Biochemist: This site mixes charged and greasy side chains across strands and helices, and any polar group a binder buries needs a partner to replace its water. How does a nanobody meet that demand on this antibiotic biosynthesis monooxygenase from the Bacteroidota/Chlorobiota group?

The target is: MKQIFIDQFIVPAIAQQEFKERMKVNRDFIKKLDGFVEDKAYERHDERGNLICITTAIWENEYVLQKAKEAVQQLYQQQGFDMKAMLQRLHISMERNTYQAITD

The starting nanobody is: QVKLEESGGGSVQAGGSLRLSCAASGHTYNILAMGWFRQVPGKEREGVARIRRSSGRTWYADSVRDRFTISQDNAKNTVYLQMNSLKLEDTAIYYCTLAYILFIESPDDWDVWGQGTQVTVSS

Here is the predicted structure of the unmutated complex.
């Protein structure tokens, strides 16, 4: 059953360039992985000028999604990158959920 | 930097009520959720109640459902825990928490914790 991986971010104005650079790295990487179906990224700005960004990635099944999570963690290790530390330093909030498509 | 200030703990007889408050100050505009955990000495802490700031959506542990109510005042960056029909087993240290990062798979991984406030229920 296809897995829909959705992140929502709240990104302060000063953090937006670094956030978008990291997002591009991640999105370019996952497109190469087995079982990747598609991804989309959406944005708006709130009244304070924060970027509200939603990213979606669709995977063929739960197994390939799990392998993709592992691959991303290995990429982070190779790059010396710590996602939680970046979010904390830049005051970015993130909510992450996984969905399944409603059938029928 | 963000700080949590808890109040409202104390002693009460079984069947009684208490209301806990927790005010967040500092870097608060990106808080996604606030909540309460409790811990009996010698045991693991457990989640009690959570509230999503944007939607007001709540979650409660089964042991407190229908007796405890979490609510929020976002203008004051404050959450409340109304505890009714208190039982002896509700005796614990209650901790306020908040999250900037939410994973559904890691419901106990909260970013900031308060100092804790004692709630003691006696017969």

Structural biologist: Initially it has no reliable placement. All structures and binding effects here come from computation, not measurement. Numbering runs sequentially along each chain, without an antibody scheme.

Biochemist: How would binding shift with Ile31Pro in CDR1, Ser55Asn in CDR2 and Tyr100Arg in CDR3?

Structural biologist: It is predicted to weaken. Neither version docks convincingly, so contacts cannot explain why.

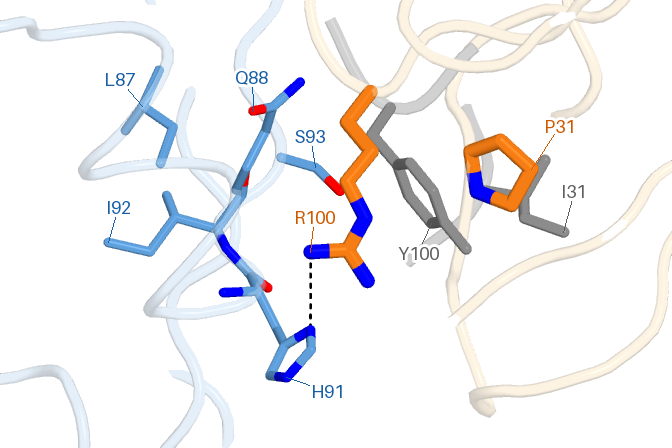
Tyr100Arg and Ile31Pro near target Leu87, Gln88 and His91 to Ser93, with old side chains gray, new ones orange and target residues blue. Throughout, dashed lines are the polar contacts of just the one model drawn; a bond that most other predictions lack is treated as absent in the text.

Biochemist: How does Phe103Tyr in CDR3 affect the favourability of binding?

Structural biologist: It is predicted to stay about level. Tyr103 does settle against target Met94 and Arg96, but the starting sequence remains the working design.

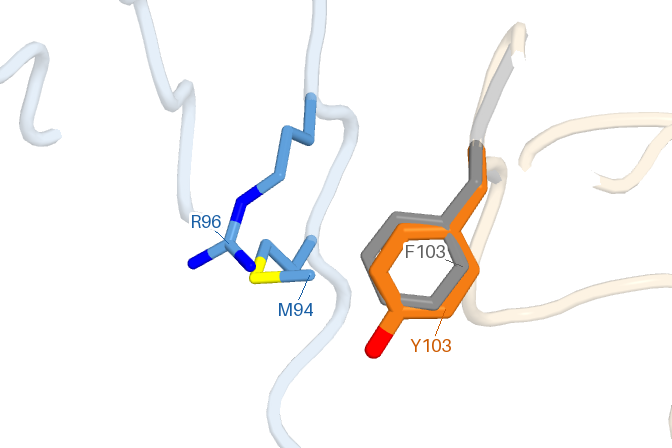
Phe103Tyr with target Met94 and Arg96.

Biochemist: Is Ile104Asp, next door, an upgrade or a downgrade?

Structural biologist: A large predicted upgrade, and it becomes the working design. The nanobody now has a defined position, with Asp104 pairing backbones with target Arg96 and hydrogen-bonding to target Thr98, including its backbone. A short carboxylate can accept hydrogen bonds that isoleucine's side chain cannot, which may anchor the loop.

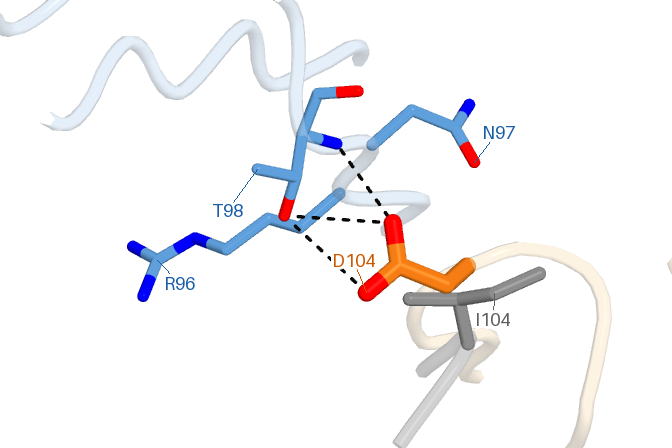
Ile104Asp with target Arg96, Asn97 and Thr98.

Biochemist: What would Tyr100Trp do to binding?

Structural biologist: Weaken it greatly, by prediction. Tyr100 lies against target Ser93 and pairs backbones with target Met94, whereas this candidate has no dependable placement. The contacts don't reveal why.

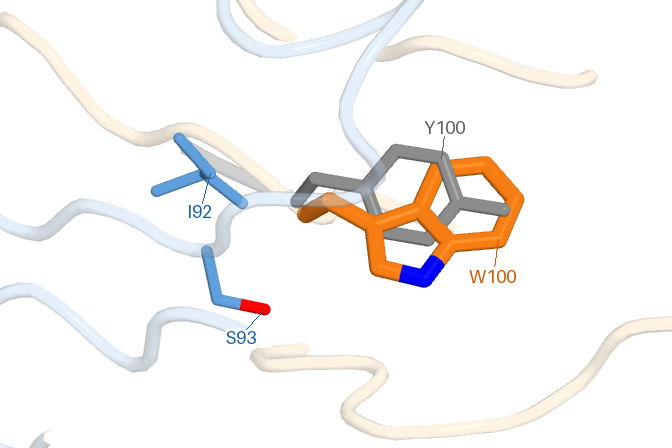
Tyr100Trp with target Ile92 and Ser93.

Biochemist: How does favourability respond to Tyr100Met, Glu105Asn and Asp111Ser, all in CDR3?

Structural biologist: The computed effect is negligible, so none is kept. Met100 preserves tyrosine's contacts. Asn105 loses a backbone hydrogen bond to target Asn97, and Ser111 loses a hydrogen bond to target Gln88 and a salt bridge to target Lys84. Binder Asp108 replaces Asp109 on that lysine, perhaps compensating.

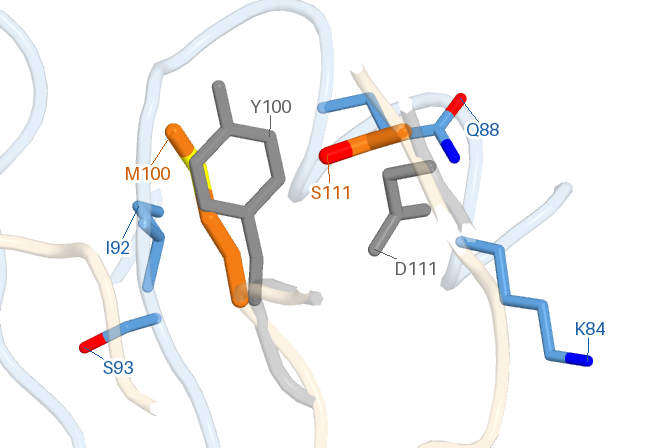
Tyr100Met and Asp111Ser with target Lys84, Gln88, Ile92 and Ser93.

Biochemist: Upgrade or downgrade for Tyr29Phe in CDR1?

Structural biologist: A predicted sideways move, and Tyr29 stays. Either ring rests on target Ile10, Pro12 and Asn50, so the hydroxyl seems dispensable here.

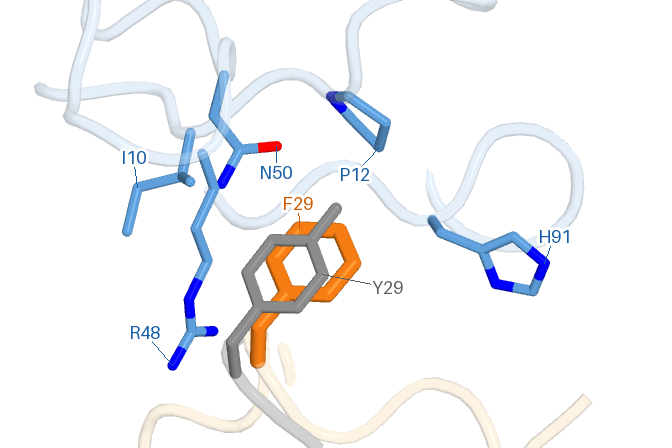
Tyr29Phe with target Ile10, Pro12, Arg48, Asn50 and His91.

Biochemist: How would binding shift with Asn30Ser and Leu32Ser in CDR1, plus Phe103Lys?

Structural biologist: It is expected to weaken sharply. The pose becomes uncertain, putting in doubt Asn30's hydrogen bond to the target His91 backbone, Leu32's packing on target Ser93, and Phe103's on target Met94 and Arg96. Smaller side chains and a positive charge near arginine could each contribute.

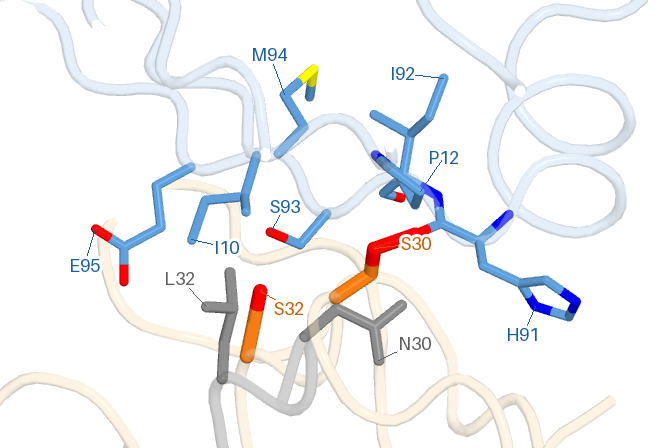
Asn30Ser and Leu32Ser with target Ile10, Pro12 and His91 to Glu95.

Biochemist: How does Phe103Thr affect favourability?

Structural biologist: It goes up in the prediction, and this becomes the working design. Thr103 keeps contact with target Arg96 but leaves Met94. Binder Asn30 gains packing on target Ile10 and a backbone hydrogen bond to Ser93. Binder Asp104 trades one Thr98 hydrogen bond for packing on Asn97, and binder Leu102 leaves Glu95. Threonine's liking for extended backbones may help the loop reseat.

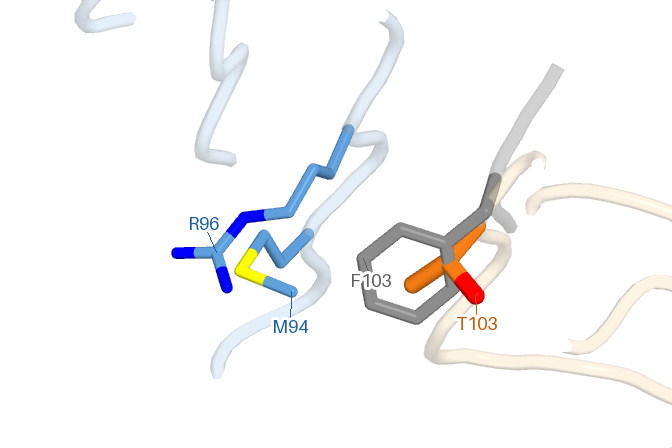
Phe103Thr with target Met94 and Arg96.

Biochemist: And is Asp104Thr an upgrade or a downgrade?

Structural biologist: A predicted downgrade. Thr104 only grazes target Arg96 and Asn97, losing aspartate's hydrogen bonds to the Arg96 and Thr98 backbones, though binder Tyr100 regains packing on target Ser93. A hydroxyl apparently cannot replace the carboxylate.

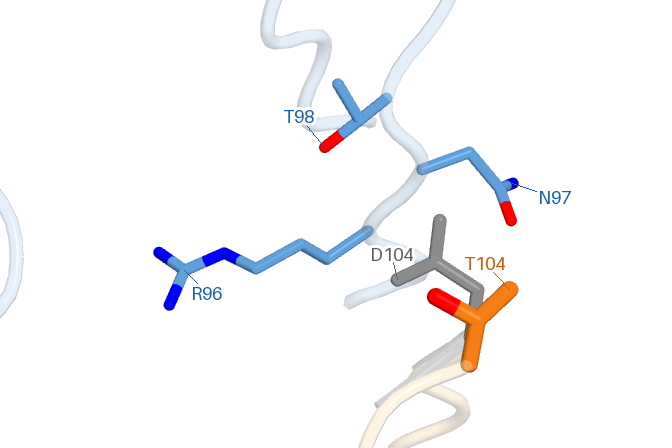
Asp104Thr with target Arg96, Asn97 and Thr98.

Biochemist: Where would Asp104Leu take binding?

Structural biologist: Far lower, by prediction. Leucine merely brushes target Arg96, and its side chain cannot hydrogen-bond to Thr98. Binder His27 also loses its hydrogen bond to target His91, while binder Leu102 regains contact with target Glu95.

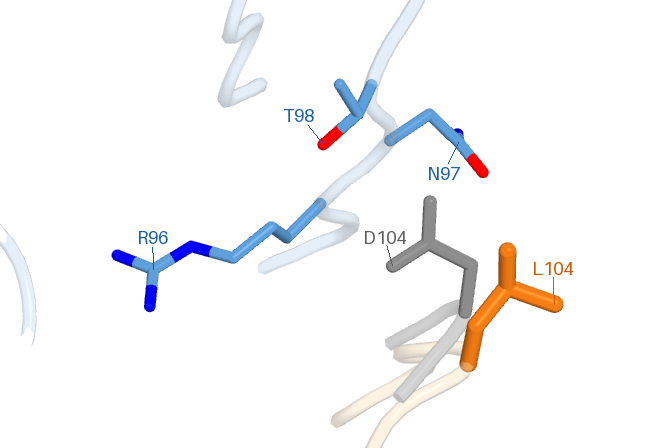
Asp104Leu with target Arg96, Asn97 and Thr98.

Biochemist: What happens to favourability with Leu102Phe in CDR3?

Structural biologist: It is computed to fall steeply, although backbone pairing with target Met94 and Arg96 survives. Binder His27 loses its bond to target His91, and binder Tyr29 gains one to target Asp46. The ring may nudge CDR1 indirectly, but that hardly explains so large a drop.

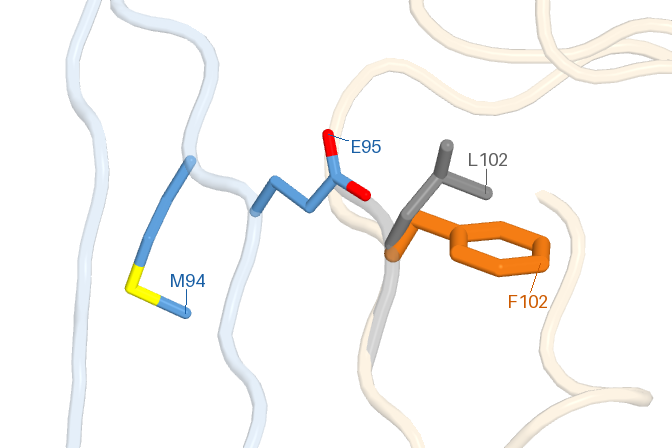
Leu102Phe with target Met94 and Glu95.

Biochemist: Is the candidate with His27Thr and Tyr29His in CDR1, plus Thr103Trp, an upgrade or a downgrade?

Structural biologist: A large predicted downgrade. Thr27 gives up histidine's packing and hydrogen bond with target His91. His29 leaves target Pro12 and only skims Arg48 and Asn50. Trp103 still meets target Arg96, but binder Asn30 loses its hold on Ile10 and Ser93. Looser CDR1 contact may outweigh hydrogen bonds regained by CDR3, though no substitution is isolated.

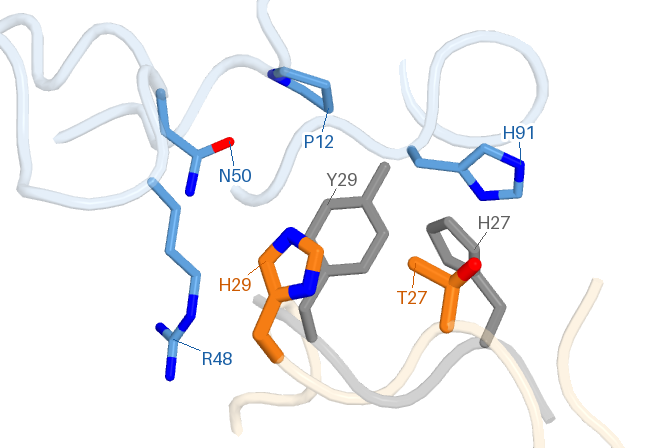
Tyr29His and His27Thr with target Pro12, Arg48, Asn50 and His91.

Biochemist: How would binding shift with Ile31Phe in CDR1, Ser54Arg in CDR2 and Tyr100Trp?

Structural biologist: It is predicted to strengthen, and all three enter the working design. Arg54 reaches target Asp46 for a salt bridge, where serine had no lasting contact. Trp100 keeps the backbone bond to target Met94 and adds packing on Ser93. Phe31, like isoleucine, has no persistent partner. Credit cannot be divided, but tryptophan's earlier setback evidently depends on context.

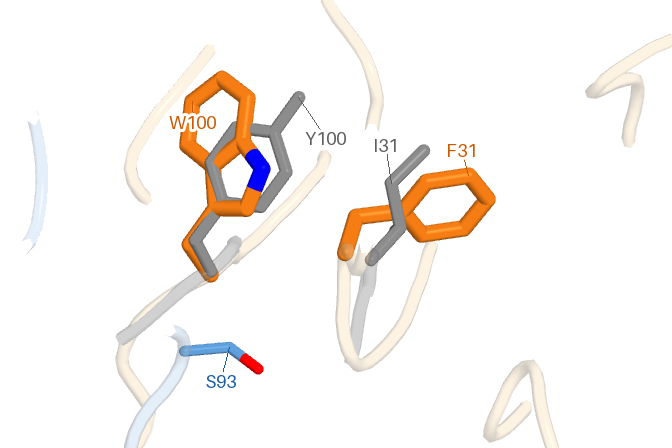
Tyr100Trp and Ile31Phe with target Ser93.

Biochemist: How is favourability affected by Phe31Pro, Trp100Arg and Thr103Phe?

Structural biologist: It plunges in the prediction. With no trustworthy pose, Trp100's contacts with target Ser93 and Met94, and Thr103's with Arg96, are no longer assured. Proline might distort CDR1, but the causes cannot be separated.

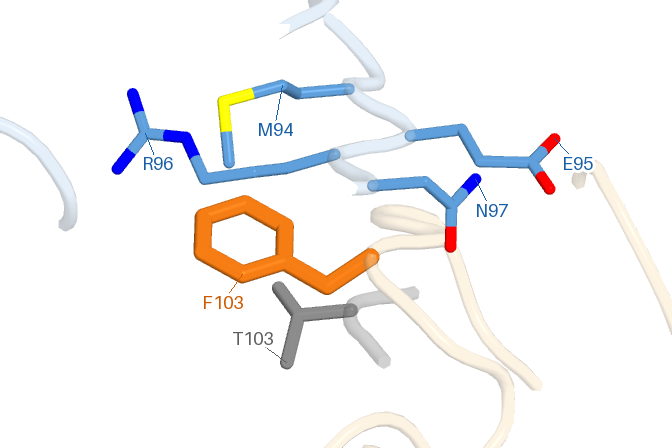
Thr103Phe, laid onto the earlier design's pose, with target Met94 to Asn97.

Biochemist: In this background, is Asp104Leu an upgrade or a downgrade?

Structural biologist: A large predicted downgrade. Leucine lies against target Asn97 but forfeits the hydrogen bonds to Arg96 and Thr98, suggesting that packing alone is insufficient here.

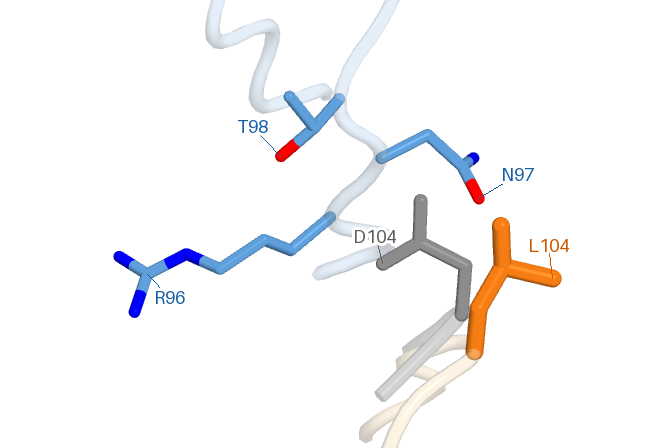
Asp104Leu with target Arg96, Asn97 and Thr98.

Biochemist: How would binding respond to Tyr29Gln, Arg54Gln and Leu102Asp?

Structural biologist: It is expected to weaken greatly. Tyr29 now rests on target His91, which glutamine scarcely reaches, and neutral Gln54 loses the salt bridge to target Asp46. Asp102 keeps its backbone pairing but brings negative charge beside target Glu95. Each could hurt, despite a regained bridge between binder Asp109 and target Lys84.

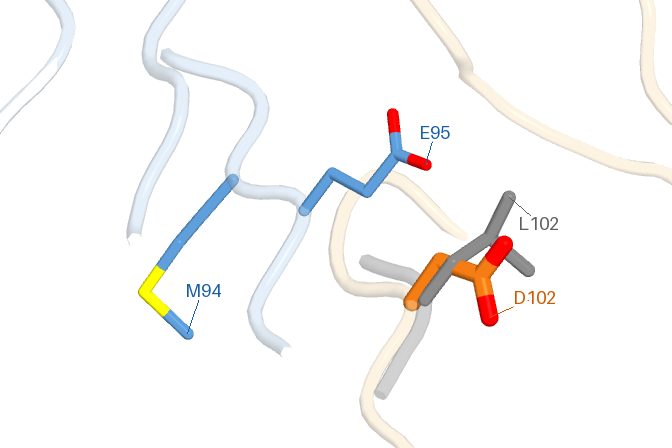
Leu102Asp with target Met94 and Glu95.

Biochemist: What does Ile101Leu in CDR3 do to favourability?

Structural biologist: The computed value drops sharply. Ile101 nestles against Lys84 and Leu87 in a target helix, while leucine keeps Lys84 but exchanges Leu87 for Met94. These side chains are isomers, so the position of the branch probably matters.

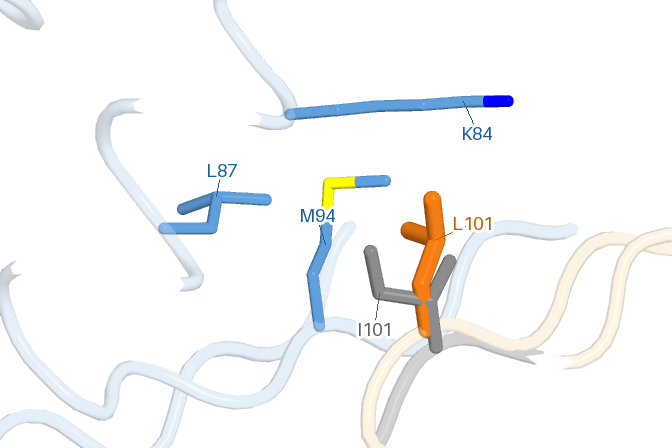
Ile101Leu with target Lys84, Leu87 and Met94.

Biochemist: Upgrade or downgrade for Asp104Phe?

Structural biologist: A large predicted downgrade. The ring contacts target Glu95 and Asn97, but the hydrogen bonds to Arg96 and Thr98 vanish, and the added surface apparently cannot repay them.

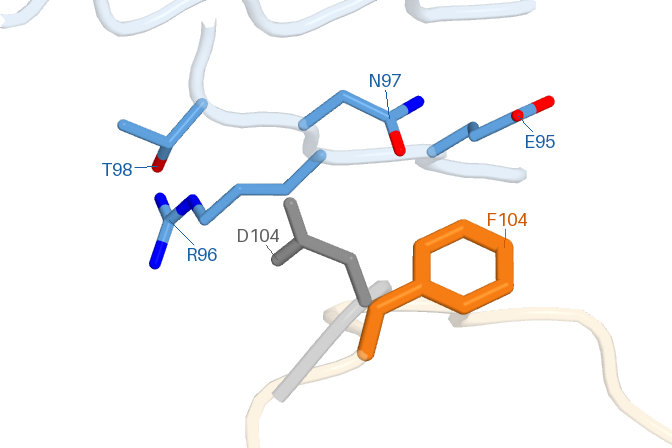
Asp104Phe with target Glu95 to Thr98.

Biochemist: Which design comes out best overall?

Structural biologist: The one carrying Ile31Phe, Ser54Arg, Tyr100Trp, Phe103Thr and Ile104Asp. It is predicted to bind far better than the start, with moderate confidence in its interface.

Its sequence is: QVKLEESGGGSVQAGGSLRLSCAASGHTYNFLAMGWFRQVPGKEREGVARIRRRSGRTWYADSVRDRFTISQDNAKNTVYLQMNSLKLEDTAIYYCTLAWILTDESPDDWDVWGQGTQVTVSS

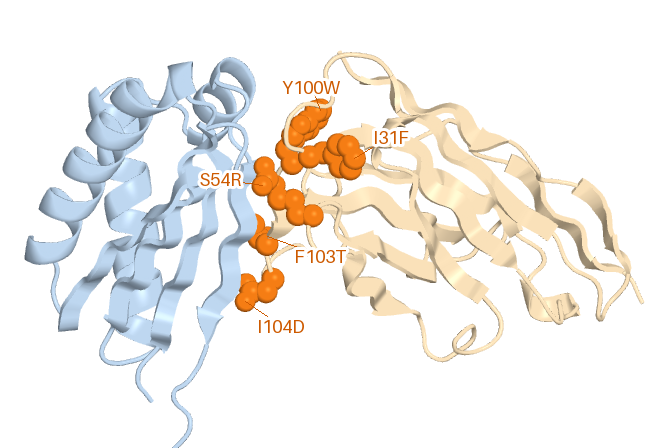
The final complex, with the target pale blue, the binder pale orange and side chains that differ from the start as orange spheres.

Biochemist: So what does this target want from a binder?

Structural biologist: The predictions favor a CDR3 that runs along the target strand, pairing the backbones of binder residues 100, 102 and 104 with target Met94 and Arg96. They prefer aspartate at 104 to reach target Thr98, compact threonine at 103, leucine at 102, and isoleucine at 101 against the helix. Position 100 accepts tyrosine, methionine or tryptophan, depending on context.

Around that core, the best model has an aromatic ring at 29 on target His91, with binder Asn30 and Leu32 beside target Ser93. Binder Arg52, Arg54 and Glu105 form salt bridges with target Glu95, Asp46 and Lys69 respectively, though none is tested alone.

The predictions argue against threonine or hydrophobic residues at 104, phenylalanine at 102 and leucine at 101. Less certainly, since these changes come in groups, they discourage trimming CDR1's contact residues or placing an acid beside target Glu95.